# Substitutions in a minibinder against RlmN

The target was the probable dual-specificity RNA methyltransferase RlmN, from bacteria.

Target sequence: MNILSLREDELIKILLKRDFKAFRVKQIFEWIYQKKASSFDEMTNLPLDIRSFLNKNFKLYSLKLKDKQISIDEETKKYLFELEDGYLIETVLILSEKRRTICVSTQVGCSIRCTFCASGKKGFFRDLKAFEIIEQIIHITKDTNQSPTHIVFMGMGEPLLNLDELVRSIEIISHEKYLKISQRRITISTVGVLENIKKLKEKNLKCNLALSLHAPTDEIRNKIMPYTKKYKLKDILKELQSYQDKTKRDISFEYILIENINDSLSHAKELFYLLKNFQCSINLIPYNPIDGLNYKRPQNDRIKKFKSYLIAQKLNVFQRYSKGNDISASCGQLALRDKSNIL

Starting minibinder sequence: QSKYRGKRFEIEFVDEETGARFKIVYDEGGLKFMRLSFPFSPSLRKYEKALLKAAKKLKKALEEDNEEEVEKYYEELRKEFLAMVEEYKKEQQ

Here is the predicted structure of the unmutated complex.
Amino acid sequence: MNILSLREDELIKILLKRDFKAFRVKQIFEWIYQKKASSFDEMTNLPLDIRSFLNKNFKLYSLKLKDKQISIDEETKKYLFELEDGYLIETVLILSEKRRTICVSTQVGCSIRCTFCASGKKGFFRDLKAFEIIEQIIHITKDTNQSPTHIVFMGMGEPLLNLDELVRSIEIISHEKYLKISQRRITISTVGVLENIKKLKEKNLKCNLALSLHAPTDEIRNKIMPYTKKYKLKDILKELQSYQDKTKRDISFEYILIENINDSLSHAKELFYLLKNFQCSINLIPYNPIDGLNYKRPQNDRIKKFKSYLIAQKLNVFQRYSKGNDISASCGQLALRDKSNIL
Amino acid sequence: QSKYRGKRFEIEFVDEETGARFKIVYDEGGLKFMRLSFPFSPSLRKYEKALLKAAKKLKKALEEDNEEEVEKYYEELRKEFLAMVEEYKKEQQ
């Protein structure tokens, strides 16, 4: 049993059944979540009998690091983790002068199956448990000896289709007893799972939201993101406005520019009309080619014209250069690894 | 003709006893650094930093087509990899 799968009250019950004191749970969780202990034996303020009990009855951490790739500029690190059941996930650390951002995965594979992205190509196997989400953060914190400043749920999977485990993870990430990363520093990316955006509001979470928009119209969006046929963009935008009105958090729109699909000036005009009355930022991301897919990055002059049009219309537009392309750690490049990919 | 400049260059070290691996690829687009074989720990962090520092020096030597510095920093990489493997073996005891 993984001890990180337990809530405080659950571990308290287990300890009381063995005649240990309930306050020991606070000590154990401080060692795990705040000190990031590597073993129960490191928990030296615990008596030997409780450390022996923990070693006999629990596992500390289930994720195993299989591979680590580092860009030469040291701005990006990609971690390949093996889960207990042998599946593989990728997690990315992105560094800048003021930020240490962990790009966290929430599913094995991706249930959305976008046509342009690596995780959509291989399909979906399961949701991650909250402890599997949290361990990505703990492991990277230990590896770098520095806490992250920001968390983005932009790795493998659709976070809002793993809602309960996502919410539990955010509680652990943001609570003063645990990882202490403010929710204003947490961004949830979604394709617009409308019913679960509503549920986030009901739970009083105040994380930032990013919409994986990628197209200026439902017609184009449904072709490259077939899952989105379930929802009209108009309805998604209405719900995002309602979320912003309640939470006062940033809303951003992610738009991958793909040659001859969504990159024309006509598409930029449609994007303007879609977003002109919304207070937002737009992140333009030129496509990074992926082996086995026939999508291409637009020419630089087309990217510039698209961006310049939107800026001239007074939209808040950023062009994001993909960090970590040399190690395949950019947006849309994370991929499900085959369990038999040794040799 | 240039021996190194403008060419793709790849280095890989493998310890057969542990299966530990270090790999870098140099080209015009960047560097990859891969470790395949063991849990990361605080004691290994300094070796990772030293490997990356040596890799940057080697990249510069390759770009300058400086054979003497290429050999120097290749050997520095090799020495740091071996030291990292020895530290990893100690942690397995």
């Amino acid at each position: 049993m993984n001890i990180l799968s337990l809530r405080e009250d659950e571990l308290i019950k287990i300890l009381l059944k063995r005649d240990f004191k309930a306050f020991r749970v606070k000590q154990i969780f401080e060692w795990i979540y705040q000190k990031k202990a590597s073993s129960f034996d490191e928990m030296t303020n615990l008596p030997l009998d409780i450390r022996s009990f923990l070693n006999k009855n629990f596992k500390l951490y289930s994720l195993k690091l299989k591979d680590k790739q580092i860009s030469i500029d040291e701005e990006t690190k990609k971690y390949l983790f093996e889960l207990e059941d042998g599946y593989l996930i990728e997690t990315v650390l992105i560094l800048s002068e003021k930020r240490r951002t962990i790009c966290v995965s929430t599913q094995v594979g991706c249930s959305i199956r976008c046509t342009f992205c690596a995780s959509g190509k291989k399909g979906f196997f399961r949701d991650l448990k909250a402890f599997e989400i949290i361990e990505q953060i703990i492991h990277i914190t230990k590896d770098t000896n520095q806490s992250p400043t920001h968390i983005v749920f932009m790795g493998m999977g659709e976070p809002l289709l793993n809602l309960d485990e996502l919410v539990r993870s955010i509680e652990i990430i943001s609570h003063e007893k645990y990882l202490k990363i403010s929710q204003r520093r947490i961004t949830i990316s979604t394709v617009g799972v409308l019913e679960n955006i509503k549920k986030l509001k009901e739970k009083n979470l105040k994380c930032n939201l990013a919409l994986s928009l990628h197209a200026p119209t439902d017609e184009i969006r449904n072709k490259i993101m077939p899952y989105t046929k379930k929802y009209k963009l108009k309805d998604i935008l209405k719900e995002l406005q309602s979320y912003q009105d309640k939470t006062k958090r940033d809303i951003s729109f992610e738009y991958i520019l793909i040659e001859n699909i969504n990159d024309s000036l006509s598409h930029a005009k449609e994007l303007f009309y879609l977003l002109k009355n919304f207070q937002c930022s737009i992140n333009l991301i030129p496509y990074n080619p992926i082996d086995g897919l026939n999508y291409k990055r637009p020419q630089n002059d087309r990217i510039k014209k698209f961006k310049s049009y939107l800026i001239a219309q007074k939209l808040n537009v950023f062009q994001r250069y993909s960090k970590g392309n040399d190690i395949s750690a950019s947006c849309g490049q994370l991929a499900l690894r085959d369990k038999s990919n040794i040799l | 003709q240039s021996k190194y400049r403008g060419k793709r260059f790849e280095i890989e070290f493998v310890d057969e006893e542990t299966g530990a691996r270090f790999k870098i690829v140099y080209d015009e687009g960047g560097l990859k650094f891969m470790r395949l074989s063991f849990p990361f720990s605080p004691s290994l962090r300094k070796y990772e930093k030293a490997l990356l520092k040596a890799a940057k020096k080697l990249k510069k030597a390759l770009e300058e087509d400086n054979e003497e510095e290429v050999e120097k920093y290749y050997e520095e990489l090799r020495k740091e990899f071996l030291a990292m493997v020895e530290e990893y073996k100690k942690e397995q005891q």

All structures and binding outcomes described here were predicted by computation, and none was measured in an assay.

## The binder's third strand and first helix

The first mutant combined Arg35→Glu and Ser37→Gln in the binder's third strand. Arg35 had grazed target Asp67 and Lys68, and Ser37 had lain just within reach of target Lys66. With these substitutions, predicted binding came out weaker than for the starting design, which remained the incumbent. The mutant could not be placed reliably on the target. Repulsion between Glu35 and Asp67 was a plausible cause, although neither substitution was tested alone.

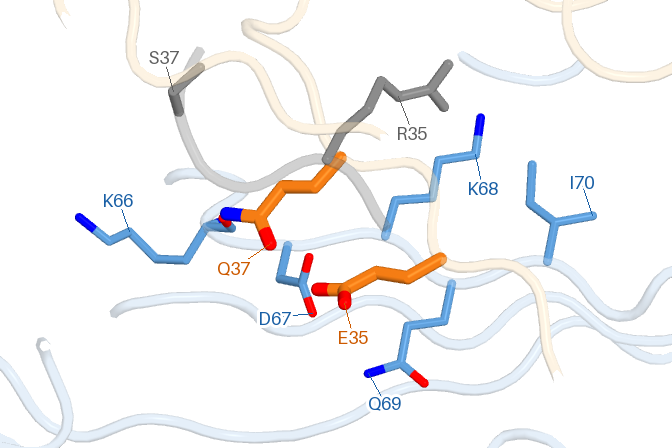
Arg35→Glu and Ser37→Gln laid onto the earlier pose beside target Lys66 to Ile70, with old side chains gray, new ones orange and target residues blue. Only one of the repeated predictions is pictured each time, with dashes for its possible hydrogen bonds; the discussion ignores those that don't recur across predictions.

Arg45→Gln altered a residue in the binder's first helix that had hydrogen-bonded to the backbone of target Lys142 and Asp143 and rested against Asn145. The predicted outcome was a binder on par with the incumbent, and the substitution was not kept. Gln45 preserved the bond to the Asp143 backbone, while binder Phe40 gained contact with target Lys68. In this pose, a neutral hydrogen-bond donor apparently sufficed.

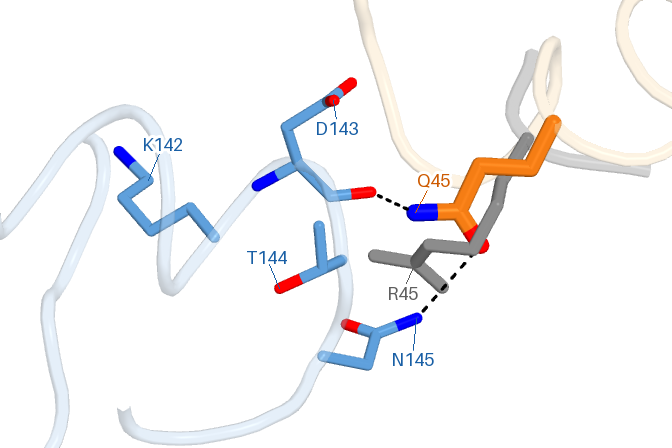
Arg45→Gln beside target Lys142, Asp143, Thr144 and Asn145.

The next mutant carried Leu31→Phe, Leu36→Trp and Arg45→Asp. Leu31, in a binder loop, had packed against target Ile72, Leu36 in the strand had brushed Asp67, and Arg45 had bonded to the backbone of Lys142 and Asp143. After these substitutions, the binder was predicted to bind more loosely, and the incumbent stood. No dependable pose emerged. Aspartate cannot donate arginine's hydrogen bonds and might have repelled Asp143, but the two bulky aromatics could also have contributed.

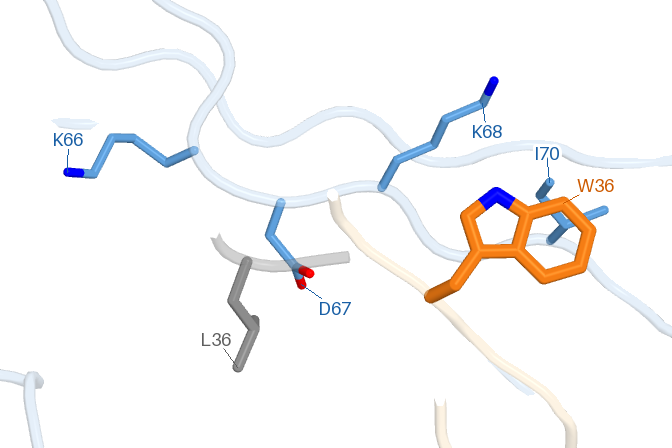
Leu36→Trp laid onto the earlier pose near target Lys66, Asp67, Lys68 and Ile70.

## The loops flanking the strand

Lys32→Ser and Pro39→Glu changed the binder loops at either end of the third strand. Lys32 had made only glancing contact with target Asp326, and Pro39 had no consistent partner. With this pair, the predictions suggested, the binder might well bind the target more avidly, and the mutant became the incumbent.

Ser32 lay against target Ile72 and formed a main-chain hydrogen bond with it, while Glu39 merely skimmed target Lys64 and Leu65. Binder Glu48 gained packing against target Lys68, and binder Leu31 and Lys56 lost theirs against Ile72. The small serine may have let the two backbones pair more closely, though removing the rigid proline may also have helped.

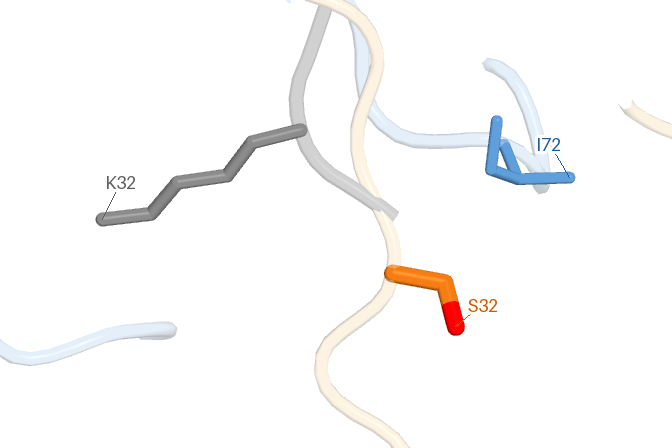
Lys32→Ser beside target Ile72, with the old binder laid onto the new pose.

## The face shared by strand and helix

Phe33→Thr, Leu36→Asn and Glu48→Val were introduced together. Binder Phe33 had rested on target Gln69 and Asp326, and the Leu36 backbone had paired with that of target Lys68. Glu48, on the helix, had packed against target Lys68 and Ile70 and formed a salt bridge with the lysine, despite lying near the like-charged Asp143. In predicted binding, this mutant was severely impaired relative to the incumbent, and it was discarded. Its placement was uncertain, but losing both an aromatic surface and a salt bridge offered a reasonable explanation.

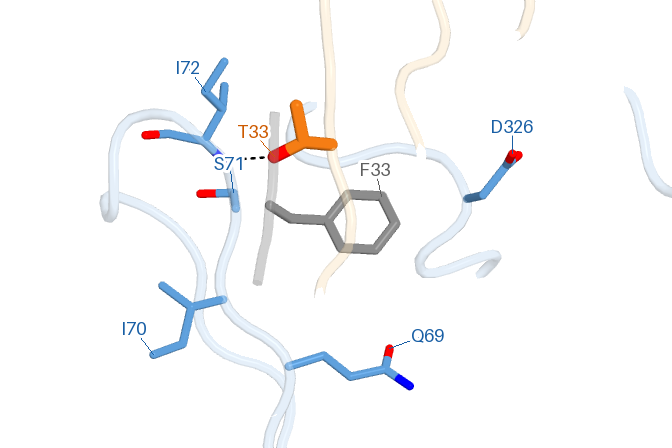
Phe33→Thr near target Gln69 to Ile72 and Asp326.

Another mutant joined Phe40→Leu, Arg45→His and Leu52→Asn. Phe40, in a binder loop, had engaged target Leu65 through packing and a main-chain hydrogen bond. On the helix, Arg45 had only just reached target Lys142 and Asp143 in this incumbent, whereas Leu52 had lain against Ile70, Ile72 and Glu74. Computed binding with these substitutions worsened sharply, and none was retained. No convincing complex was obtained. A polar asparagine probably suited the two target isoleucines poorly, although its share of the loss could not be separated.

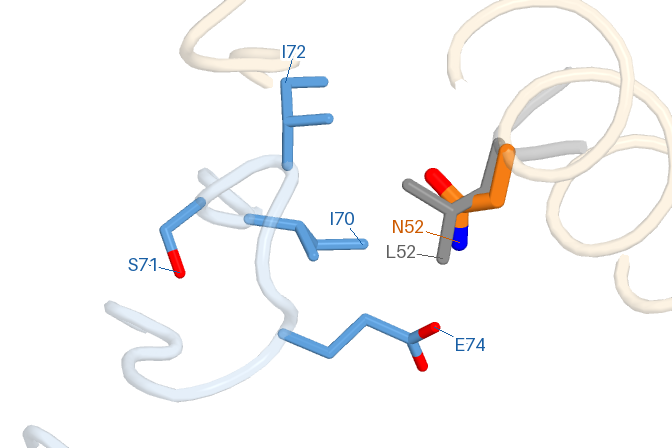
Leu52→Asn laid onto the earlier pose beside target Ile70, Ser71, Ile72 and Glu74.

Leu36→Lys, Phe40→Leu and Lys59→Trp followed. Binder Leu36 and Phe40 had made backbone bonds to target Lys68 and Leu65, respectively, and Lys59 on the helix had lightly touched target Ile72. With this set, predicted binding came out far weaker than for the incumbent, which stayed in place. The pose was unresolved. Lys36 may have brought unwelcome charge near the target's lysines, and leucine may have replaced the Phe40 ring poorly, but both mutants containing Leu40 carried other changes.

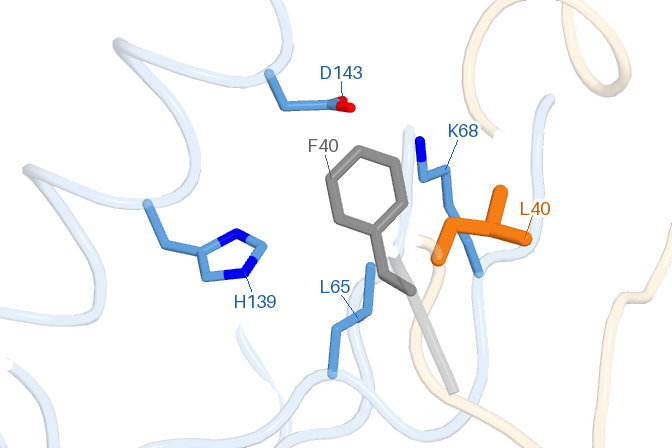
Phe40→Leu laid onto the earlier pose among target Leu65, Lys68, His139 and Asp143.

Arg35→Tyr and Glu48→Val replaced two charged binder residues. Arg35 had packed against target Asp67 and formed a salt bridge with it, as Glu48 had with the adjacent Lys68. The expected outcome was a binder much looser than the incumbent, and the pair was dropped. New contacts could not be assigned with confidence. Neither replacement could form a salt bridge, which suggested that charge complementarity had helped align the binder along the target strand.

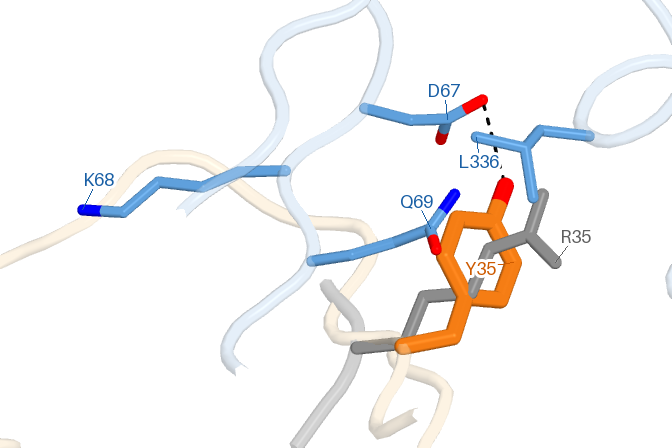
Arg35→Tyr near target Asp67, Lys68, Gln69 and Leu336.

The next combination was Phe33→Leu, Met34→Gln and Glu39→Tyr. Binder Phe33 had contacted target Gln69 and Asp326, Met34 had shared a backbone bond with Ile70, and Glu39 had sat at the fringe of Lys64 and Leu65. After these substitutions, the binder was predicted to bind far more loosely, leaving the incumbent unchanged. No trustworthy pose was found. Because glutamine could in principle make the same backbone bond, altered side-chain packing seemed the likelier cause.

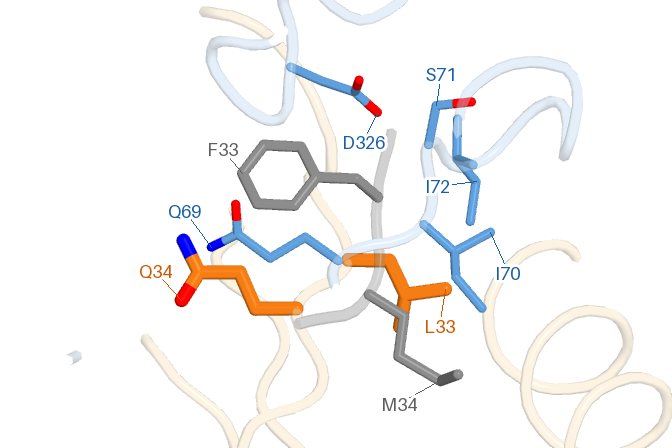
Phe33→Leu and Met34→Gln beside target Gln69 to Ile72 and Asp326.

Glu48→Met was tested alone. The binder's glutamate had touched target Ile70 and paired with Lys68, while lying close to the negative charge of Asp143. With methionine, the calculations indicated, the binder might well bind far less avidly than the incumbent, so glutamate stayed. The mutant had no well-defined position on the target. Methionine offered ample length for packing but no charge, implying that the bridge to Lys68 outweighed any repulsion from Asp143. Both earlier mutants containing Val48 fitted that reading.

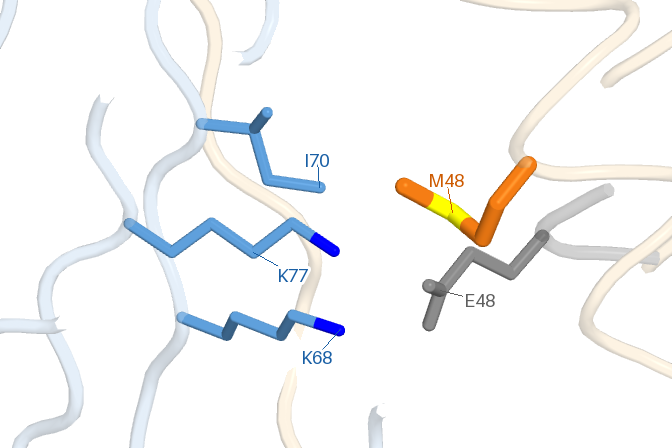
Glu48→Met beside target Lys68, Ile70 and Lys77.

Leu36→Glu was then paired with Ala55→Ile. Binder Leu36 had bonded through its backbone to target Lys68, and Ala55 on the helix had scarcely reached target Ile72. In modelled binding, this mutant was greatly impaired, and the incumbent was retained. Without a reliable pose, the cause remained open. Glutamate might have disfavored the strand pairing, or the branched isoleucine might have crowded Ile72.

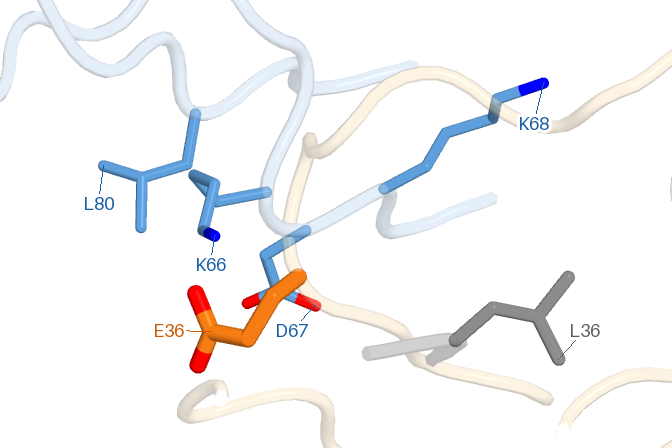
Leu36→Glu laid onto the earlier pose near target Lys66, Asp67, Lys68 and Leu80.

## The ends of the strand and the adjoining helix

Leu31→Ser changed a binder loop residue that, in the incumbent, had leaned on target Lys323 and Gly324. Predicted binding with this substitution improved greatly, and the mutant became the incumbent.

Ser31 hydrogen-bonded to the backbone of target Asn325 and Asp326 and packed against Asp326. Elsewhere, binder Met34, Phe40 and Lys56 gained packing against target Ile70, Lys68 and Ile72, respectively. As the only substitution, serine could be credited with the gain. A small polar side chain probably suited this stretch of target backbone better than leucine and let the rest of the interface settle closer.

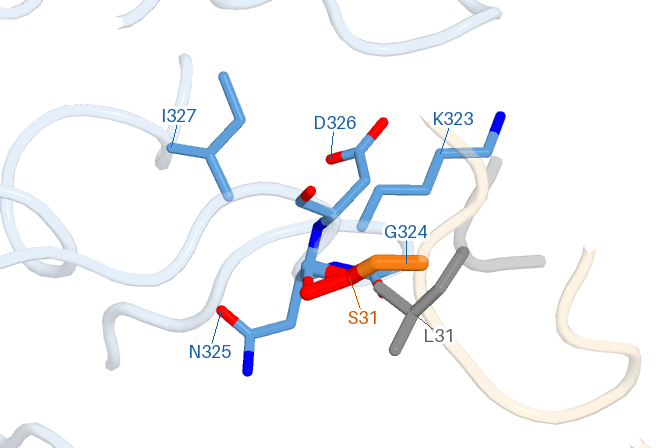
Leu31→Ser beside target Lys323 to Ile327.

Val14→Ile, Phe38→Leu and Pro42→Glu came next. Val14, in the binder's first strand, and Pro42, in its first helix, had lacked lasting target contacts, while Phe38 in the loop had brushed target Leu65 and Lys66. With these substitutions, predicted binding came out stronger than for the incumbent, and all three were carried forward.

The pose shifted, Leu38 formed a main-chain hydrogen bond with target Lys66, and binder Ser31 lost its packing against Asp326. Ile14 and Glu42 had no steady partners on the target. The smaller leucine may have allowed the strand pairing to extend, but indirect effects of the other two substitutions could not be excluded.

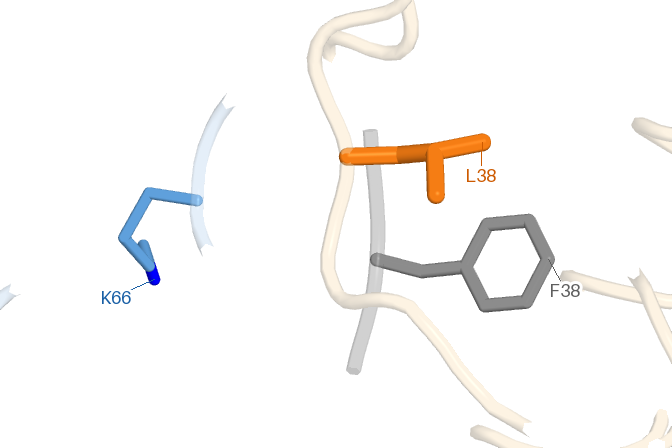
Phe38→Leu beside target Lys66.

Arg45→Asn shortened a binder side chain that by now had both a hydrogen bond to the backbone of target Asp143 and a salt bridge to its carboxylate. The predicted outcome was a binder far looser than the incumbent, and arginine was kept.

Asn45 made no persistent target contact. The binder shifted, and its Leu52 and Lys56 lost their contacts with target Glu74, including the Lys56 salt bridge. Asparagine was probably too short to reach Asp143. Lost charge may also have mattered, although the longer, neutral glutamine had been tolerated in the starting design, where Arg45 made no salt bridge.

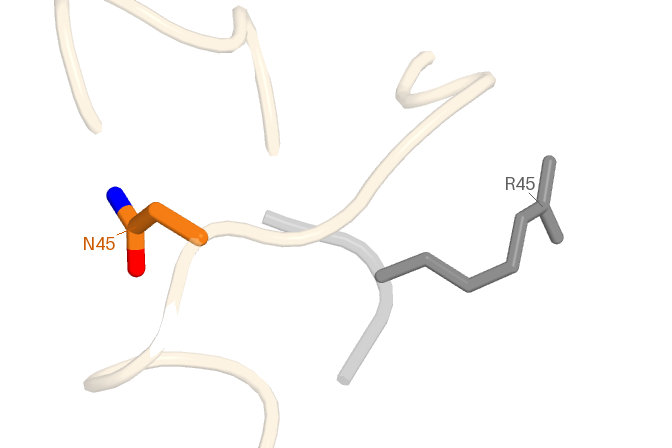
Arg45→Asn, with the old binder laid onto the new pose and no target residue near enough to be drawn.

Phe33→Tyr and Leu36→Ile made conservative changes in the binder's third strand. Phe33 had rested against target Gln69, and Leu36 had paired with the backbone of Lys68. After these substitutions, the binder was expected to bind more loosely than the incumbent, and neither was adopted.

Both new residues kept those contacts, but the pose moved. Binder Arg45 gained a hydrogen bond to the target Lys142 backbone, and binder Glu48 and Lys59 gained salt bridges to target Lys77 and Asp73, respectively. However, Arg45 lost its bridge to Asp143, and binder Arg35 and Leu52 lost packing against target Gln69 and Glu74. This mixed exchange did not clearly explain the decline.

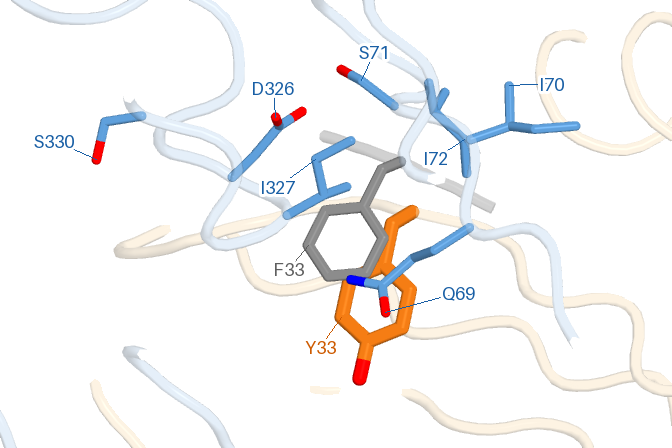
Phe33→Tyr near target Gln69 to Ile72, Asp326, Ile327 and Ser330.

## The interface as a whole

The best design carried Val14→Ile, Leu31→Ser, Lys32→Ser, Phe38→Leu, Pro39→Glu and Pro42→Glu. It was predicted to bind far better than the starting design, and its interface was modelled with confidence.

Final sequence: QSKYRGKRFEIEFIDEETGARFKIVYDEGGSSFMRLSLEFSESLRKYEKALLKAAKKLKKALEEDNEEEVEKYYEELRKEFLAMVEEYKKEQQ

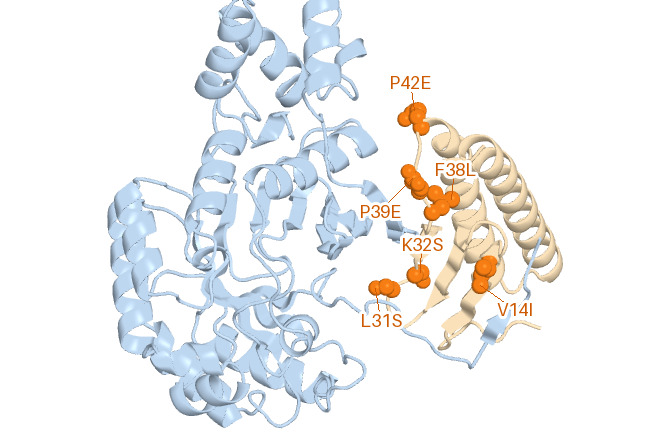
The whole final complex, with the target pale blue, the binder pale orange and side chains that differ from the start shown as orange spheres.

The predictions favored a binder that paired its backbone with the target's strand and adjoining loop, joining binder positions 32, 34, 36 and 38 to target Ile72, Ile70, Lys68 and Lys66, respectively. At one end they preferred small polar residues, with the clearest evidence for Ser31 and shared evidence for Ser32. Along the strand, binder Arg35 and Ser37 supplied positive charge and a hydrogen bond to target Asp67. Hydrophobic side chains provided packing, with binder Phe33 on target Gln69, Phe40 across Leu65 to Lys68, and Leu52 on Ile70 and Glu74.

On the helix, the predictions favored an acid at position 48 for target Lys68 and a long hydrogen-bond donor at 45, arginine in the best design, for Asp143. Binder Lys56 added a salt bridge to target Glu74. The clearest changes to avoid were a hydrophobic replacement for Glu48 and a short side chain at 45. Replacing Phe33, Arg35, Leu36, Phe40 or Leu52 was also disfavored, although each was tested only alongside other substitutions.